Changing a minibinder against a ClpX-type ZB domain

The target is a ClpX-type ZB domain-containing protein from Planctomycetota.

Target sequence: MAPMQRNENGQVVISCDFCGTDWDQVRPMIEGHRGSVICLDCVKQAIADESAPPSQYSCTMCIRDQLPTKLKQWEPSPRPPAANPTAIICHDCLQQASQAFHRDNDVPWSKPQ

Starting binder: QNYLPENDIGELRRALRRVLRRRGEKDVTLNKIQKLFEKYYDLFREALKKRGGKLRSSKDAEEIVEEVLKLV

Predicted starting complex, target first:
């Protein structure tokens, strides 16, 4: 079960792993592996703030473990209480999510260079 | 018309994303997947009905998606 996609009384609730905001079917979001989700607002923050982590890490979006410190990552800082407490997105997944939002004609956003 | 159960909607939407990714439509937003699902909702509902009205597995969901996509 993905931590941010859950059944509540027969209803599927989808929330961004990185900010905890519920998907209202309007705000743009991207799904990764095992039901992981990142919203556009978090992608924007991640593009601005991604950095080399101090140690190997696991990416929430692609579920790869032991990712090298040369692969930039982002996690929310401060982490909202409603967010997935371990959510980290690697640069590869961030680029893929950025491209998906960029290609979507209904999303008023363009990927930075 | 009868509505699909919420759990089945979720499973079918996820299956739709997986099938589209295998067909080369990777990096598609949840919003696009939802719009496509809503556009063909009646086809999904009828295909599920033909299988007894209940999803038994993610493979069932993917087969329904493949069936619907052949119709459109």

Every structure and outcome here is a computer prediction, not a measurement.

1. Binder Asp27 touches target Ala100 and forms a salt bridge with Arg103; binder Asn31 rests on target Trp23 and hydrogen-bonds to the backbone of Gln25, Val26, Arg27 and Met29. Is aspartate 27 to leucine, with asparagine 31 to tryptophan, a gain or a loss? Result: A predicted loss. The mutant has no reliable placement, perhaps because tryptophan cannot reproduce asparagine's backbone bonds.

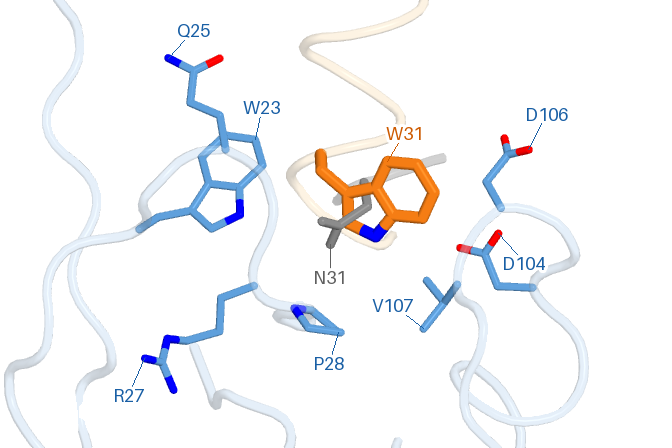
Asparagine 31 to tryptophan near target Trp23, Gln25 and Arg27, with the old side chain gray, the new orange and target residues blue. Only one of the repeated predictions is pictured each time, with dashes for its possible hydrogen bonds; some don't hold up in repeat predictions, and the text doesn't count them.

2. Binder Arg17 contacts target Glu31 and the Gly32 backbone; binder Thr29 lies against target Ile30, Phe101 and Asp104, hydrogen-bonding to the last. Does arginine 17 to methionine, with threonine 29 to tryptophan, impair binding? Result: Yes, in the prediction, and the docking becomes uncertain. Tryptophan may be too large for threonine's niche.

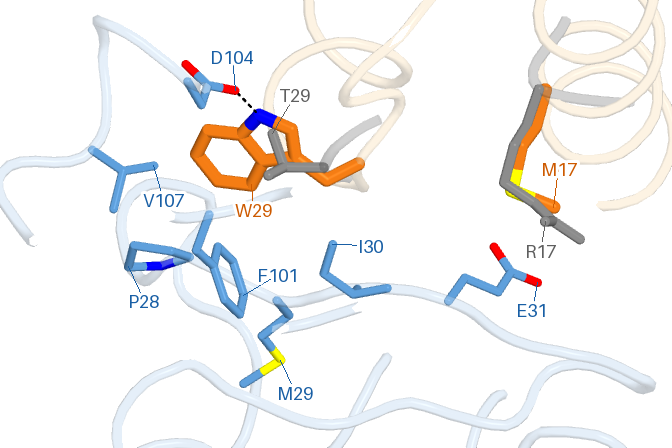
Threonine 29 to tryptophan and arginine 17 to methionine, with target Ile30, Glu31, Phe101 and Asp104.

3. In the binder's loop, Lys26 grazes target Arg103, Asp27 pairs with it, and Val28 brushes target Ile30 and Ala100. Would a mutant with lysine 26 to glutamate, aspartate 27 to glycine and valine 28 to leucine bind better or worse? Result: Far better, as modelled; it becomes the working design. Glu26 takes over the Arg103 salt bridge, while Gly27 and Leu28 make only slight contact. The binder shifts, and its Arg14 pairs with target Glu31. Replacing repulsion with attraction plausibly helps, though no change is tested alone.

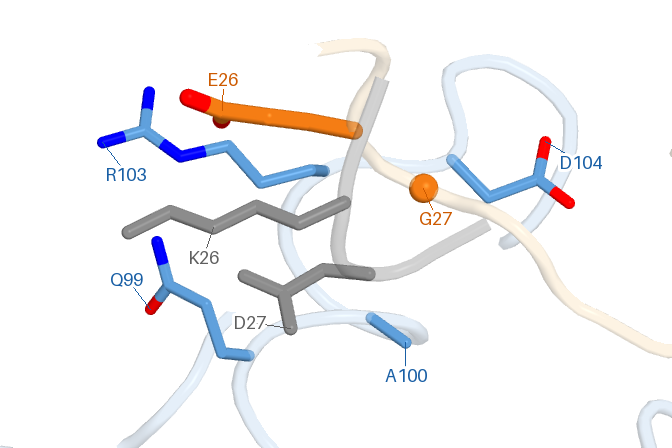
Aspartate 27 to glycine and lysine 26 to glutamate near target Ala100 and Arg103, the old binder laid onto the new pose.

4. Binder Glu26 pairs with target Arg103; on the binder's second helix, Lys32 skims target Asp104 and Gln34 rests on target Trp23. Would binding stay the same after glutamate 26 to aspartate, lysine 32 to asparagine and glutamine 34 to lysine? Result: No, predicted binding falls sharply. Asn32 bonds to Asp104 and Lys34 touches Trp23 and Gln25, but Asp26, perhaps too short, loses Arg103. The binder moves, and its Arg13 and Arg14 give up their salt bridges with target Glu31 as Arg17 gains one.

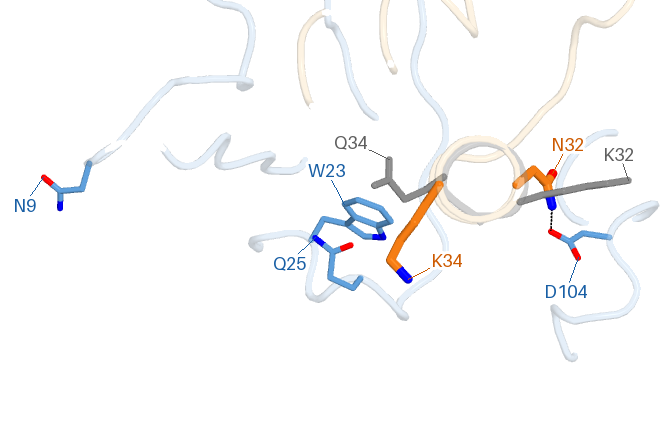
Glutamine 34 to lysine and lysine 32 to asparagine, with target Trp23, Gln25 and Asp104.

5. Binder Tyr3 has no lasting contact, Glu6 touches target Gln11 and Val12, and Gly27 sits lightly by target Ala100, Arg103 and Asp104. What is the likely effect of tyrosine 3 to histidine, glutamate 6 to lysine and glycine 27 to glutamine? Result: A computed loss in binding. His3 stays free, Lys6 keeps only Gln11, and Gln27 bonds to the target's Glu31 backbone. The binder shifts and its Arg14 no longer lies against Glu31, which may outweigh the new bond.

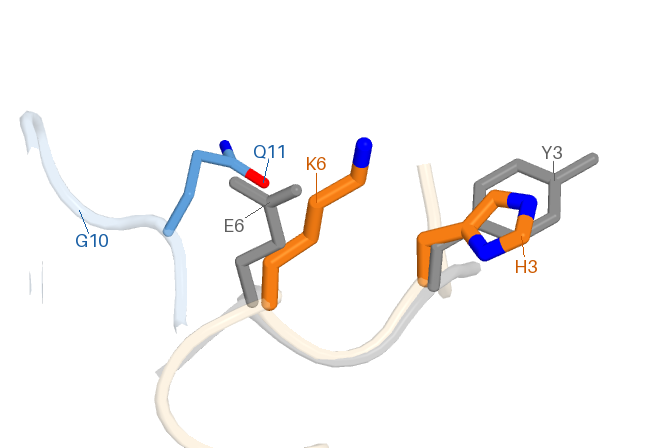
Glutamate 6 to lysine and tyrosine 3 to histidine, with target Gly10 and Gln11, the old binder laid onto the new pose.

6. Binder Thr29 hydrogen-bonds to target Asp104, which binder Lys32 only grazes. Is threonine 29 to lysine, with lysine 32 to asparagine, better, worse or a tie? Result: Far worse by prediction, with no dependable complex. Lysine complements aspartate's charge, but probably fits poorly beside target Ile30 and Phe101.

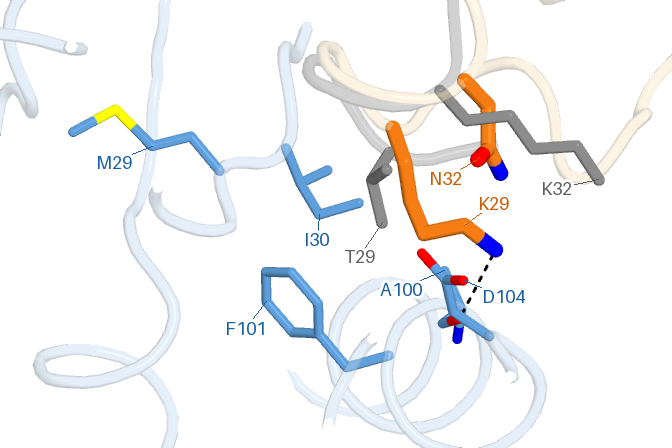
Threonine 29 to lysine and lysine 32 to asparagine, with target Ile30, Phe101 and Asp104.

7. Binder Glu26 pairs with target Arg103, and binder Gln34 leans on target Trp23. Would you call glutamate 26 to arginine, with glutamine 34 to asparagine, a gain or a loss? Result: A large predicted loss. Asn34 still touches Trp23, but Arg26 puts a positive charge beside Arg103, making repulsion the likelier cause.

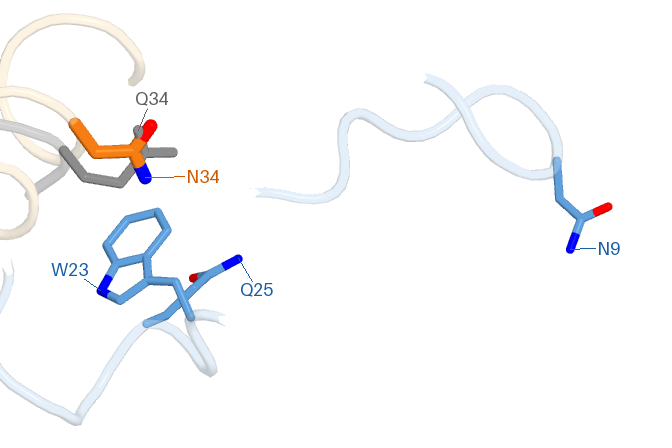
Glutamine 34 to asparagine, with target Trp23 and Gln25.

8. Binder Tyr3 and Leu4, in the N-terminal loop, have no stable hold on the target. Does tyrosine 3 to leucine, with leucine 4 to isoleucine, impair binding? Result: No, modelled binding improves, and this becomes the working design. Neither new residue makes steady contact, so the contacts leave the gain unexplained.

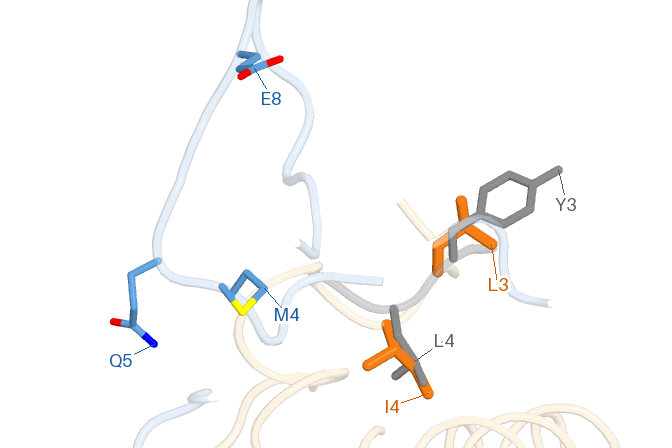
Tyrosine 3 to leucine and leucine 4 to isoleucine, with target Met4, Gln5 and Glu8.

9. Binder Leu28 brushes target Ile30 and Ala100, and binder Gln34 meets target Trp23. Would leucine 28 to tyrosine, with glutamine 34 to leucine, bind better or worse? Result: Much worse, as computed, and the mutant cannot be placed reliably. A ring may crowd the loop, or position 34 may need glutamine's polar tip.

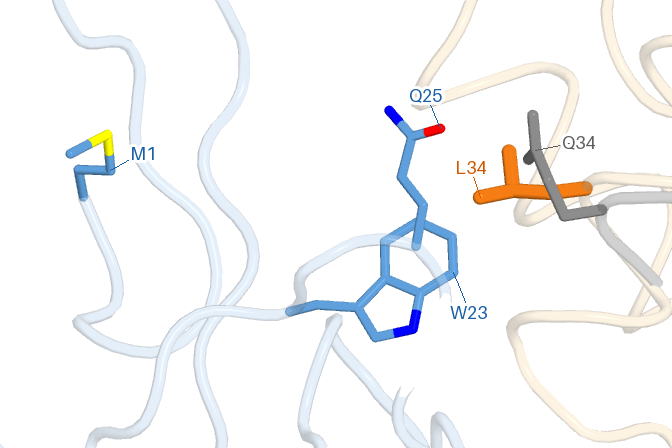
Glutamine 34 to leucine, with target Trp23 and Gln25.

10. Binder Arg21 hydrogen-bonds to target Gln96, and binder Asn31 grips the target's loop backbone. If arginine 21 to threonine and asparagine 31 to glutamine were the only differences, would binding hold? Result: No, it is predicted to drop steeply. Thr21 loses contact, and Gln31 merely touches target Val26. One extra carbon probably puts the amide out of register with the backbone.

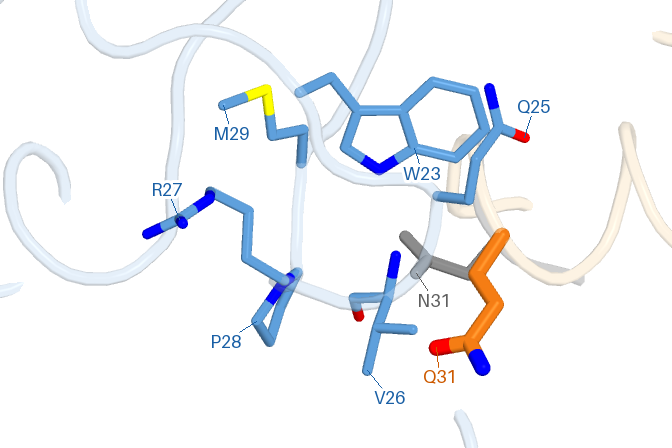
Asparagine 31 to glutamine, with target Trp23, Gln25, Val26, Arg27 and Met29.

11. Binder Asn31 bonds to the target backbone, and binder Lys32 skims target Asp104. What is likely with asparagine 31 to threonine and lysine 32 to glutamate? Result: A heavy computed loss, with no clear binding mode. Threonine lacks the amide that both donates and accepts hydrogen bonds, and glutamate may repel Asp104.

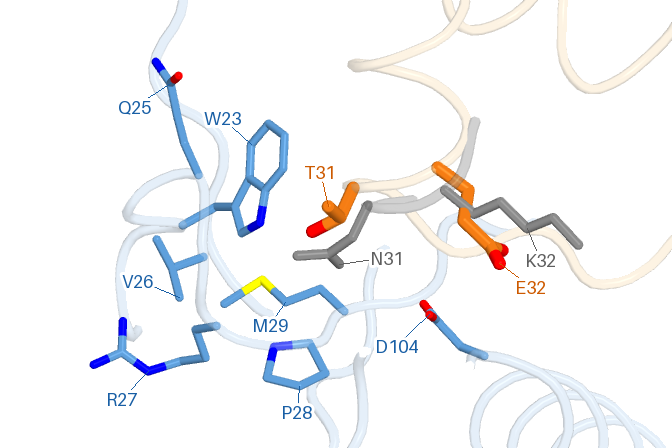
Asparagine 31 to threonine and lysine 32 to glutamate, with target Trp23, Arg27, Met29 and Asp104.

12. Binder Ile9, on the first helix, has no steady contact, and Gly27 just reaches the target around Arg103. Better, worse or a tie for isoleucine 9 to tryptophan with glycine 27 to arginine? Result: Far worse in the model. Trp9 finds no partner, while Arg27 reaches target Ile30 and the Glu31 backbone. The binder shifts, gaining contacts near its N-terminus but losing Arg14's salt bridge and Arg21's hydrogen bond. As in mutant 5, a long side chain at 27 may displace the binder.

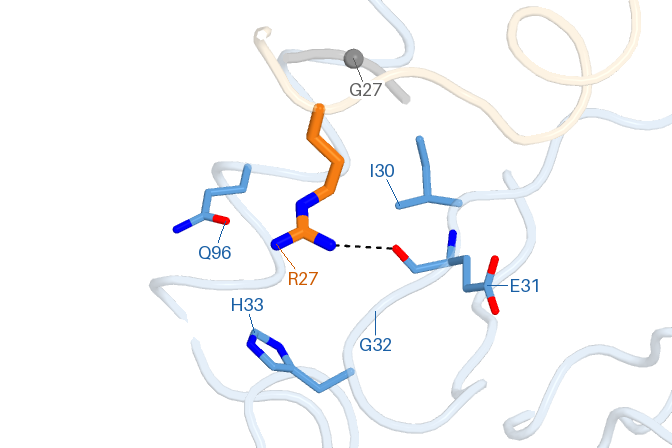
Glycine 27 to arginine, with target Ile30, Glu31 and Gln96, the old binder laid onto the new pose.

13. On the binder's first helix, Arg13 pairs with target Glu31 and Arg21 bonds to target Gln96. In your view, is arginine 13 to tyrosine, with arginine 21 to isoleucine, a gain or a loss? Result: A major predicted loss, leaving the placement uncertain. Giving up both polar links is a plausible cause.

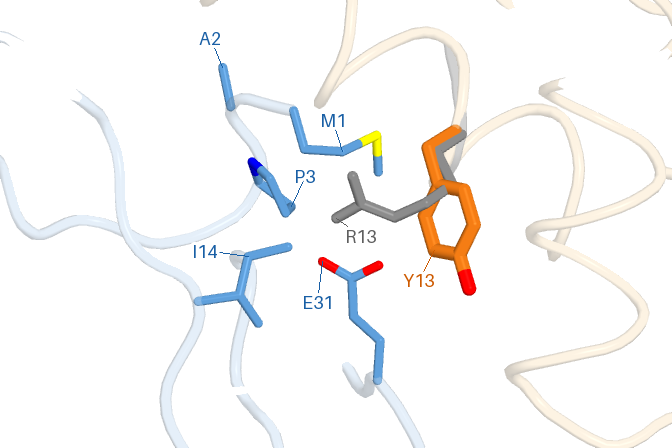
Arginine 13 to tyrosine near target Ile14 and Glu31, the mutant laid onto the earlier design's pose.

14. Binder Arg13 forms a salt bridge with target Glu31, which binder Arg17 only brushes. Does arginine 13 to leucine, with arginine 17 to glutamine, impair binding? Result: Yes, severely in the prediction, and no convincing complex emerges. Two positive charges vanish near Glu31, and Arg13's probably matters more.

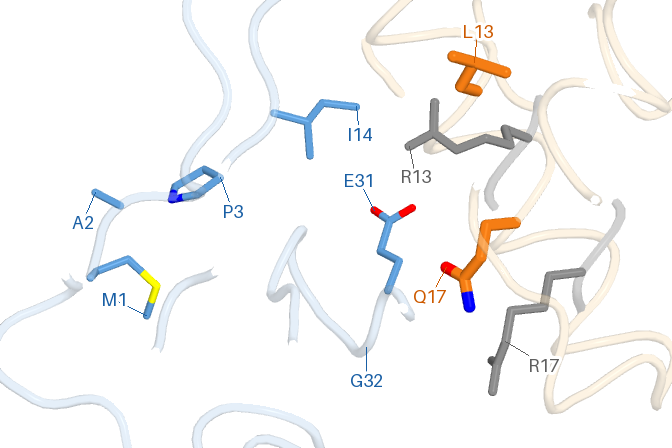
Arginine 13 to leucine and arginine 17 to glutamine, with target Ile14, Glu31 and Gly32.

15. Binder Arg14 pairs with target Glu31 and touches Gly35; binder Asn31 holds the target backbone beside Trp23. Would arginine 14 to tryptophan, with asparagine 31 to tyrosine, bind better or worse? Result: Far worse, as modelled, without a trustworthy docking. Two bulky rings replace polar anchors, and either could be responsible.

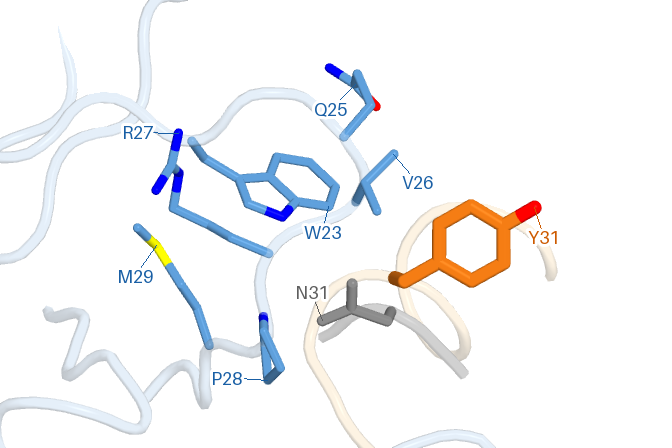
Asparagine 31 to tyrosine, with target Trp23, Gln25, Arg27 and Met29.

16. Binder Arg17 brushes target Glu31, and binder Glu38 grazes target Gln25. Would binding stay the same with arginine 17 to glutamine and glutamate 38 to asparagine? Result: No, predicted binding increases, and this becomes the working design. Gln17 hydrogen-bonds to the Glu31 backbone, which may explain the gain, while Asn38 has no steady contact. Since glutamine is acceptable here, suspicion in mutant 14 falls on losing Arg13.

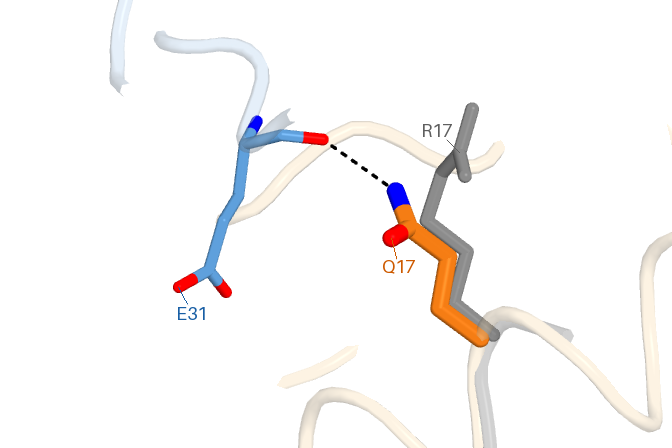
Arginine 17 to glutamine beside target Glu31.

17. Binder Gly27 sits lightly near target Arg103. Binder Leu30 nestles against target Trp23, Met29 and Glu31, bonding backbone to backbone with Met29, and binder Gln34 also meets Trp23. What should we expect from glycine 27 to isoleucine, leucine 30 to phenylalanine and glutamine 34 to tyrosine? Result: A large computed loss, with no reliable placement. Three larger side chains probably overcrowd the interface.

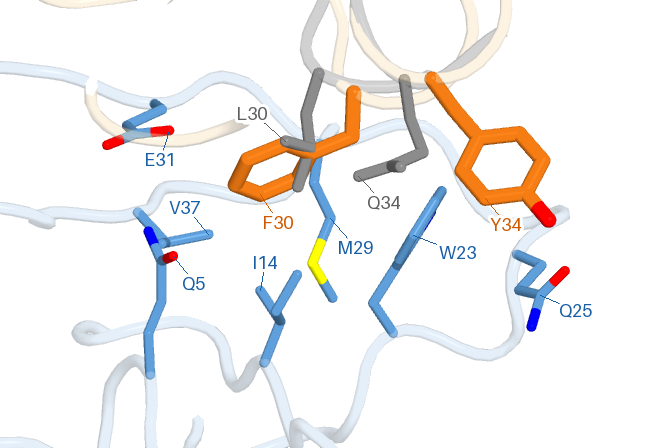
Leucine 30 to phenylalanine and glutamine 34 to tyrosine, with target Ile14, Trp23, Met29 and Glu31.

18. Binder Glu26 pairs with target Arg103, binder Lys32 skims target Asp104, and binder Gln34 rests on target Trp23. Is glutamate 26 to glutamine, with lysine 32 to arginine and glutamine 34 to leucine, better, worse or a tie? Result: Far worse by prediction. Neutral Gln26 hardly reaches Arg103, and Arg32 loses contact. Leu34 touches target Val12, Ile14 and Trp23, but the binder shifts, pulling its Leu30 off Trp23 and breaking Gln17's bond. New contacts between the binder's N-terminus and target Asn7 apparently cannot compensate.

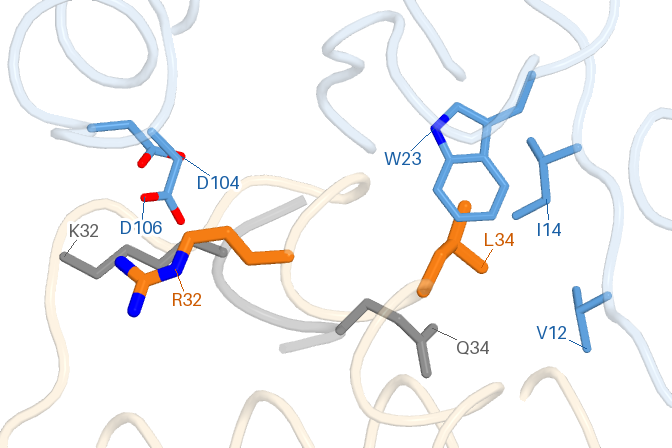
Glutamine 34 to leucine and lysine 32 to arginine, with target Val12, Ile14, Trp23 and Asp104.

The best design is mutant 16, which carries the changes from mutants 3 and 8 as well and is predicted to bind far better than the start.

Final binder: QNLIPENDIGELRRALQRVLRRRGEEGLTLNKIQKLFNKYYDLFREALKKRGGKLRSSKDAEEIVEEVLKLV

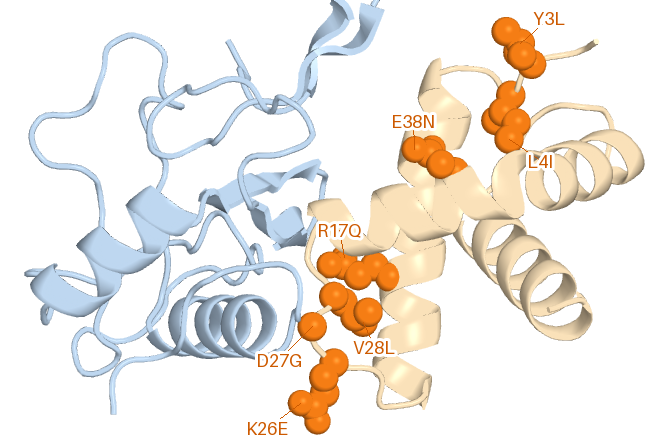
The final complex, target pale blue and binder pale orange, with side chains that differ from the start as orange spheres.

What does this target want? Changes always come in groups, so each preference is an inference. At the binder's centre, the predictions favor compact side chains: Thr29 between target Ile30, Phe101 and Asp104, Leu30 against target Trp23 and Met29, and Asn31 bonding to the target's loop backbone, with Gln34 resting on Trp23.

Around these they favor complementary charges with enough reach: binder Glu26 for target Arg103, and binder Arg13 and Arg14 for target Glu31, whose backbone takes a hydrogen bond from binder Gln17. Binder Lys35 also pairs with target Asp106, though it is never changed.

They disfavor aromatic rings at binder positions 28 to 31, any tested substitute for Asn31, large side chains in place of Gly27, and a shorter, neutral or positive residue at 26. New contacts appear to be worth little when they pull the binder off these anchors.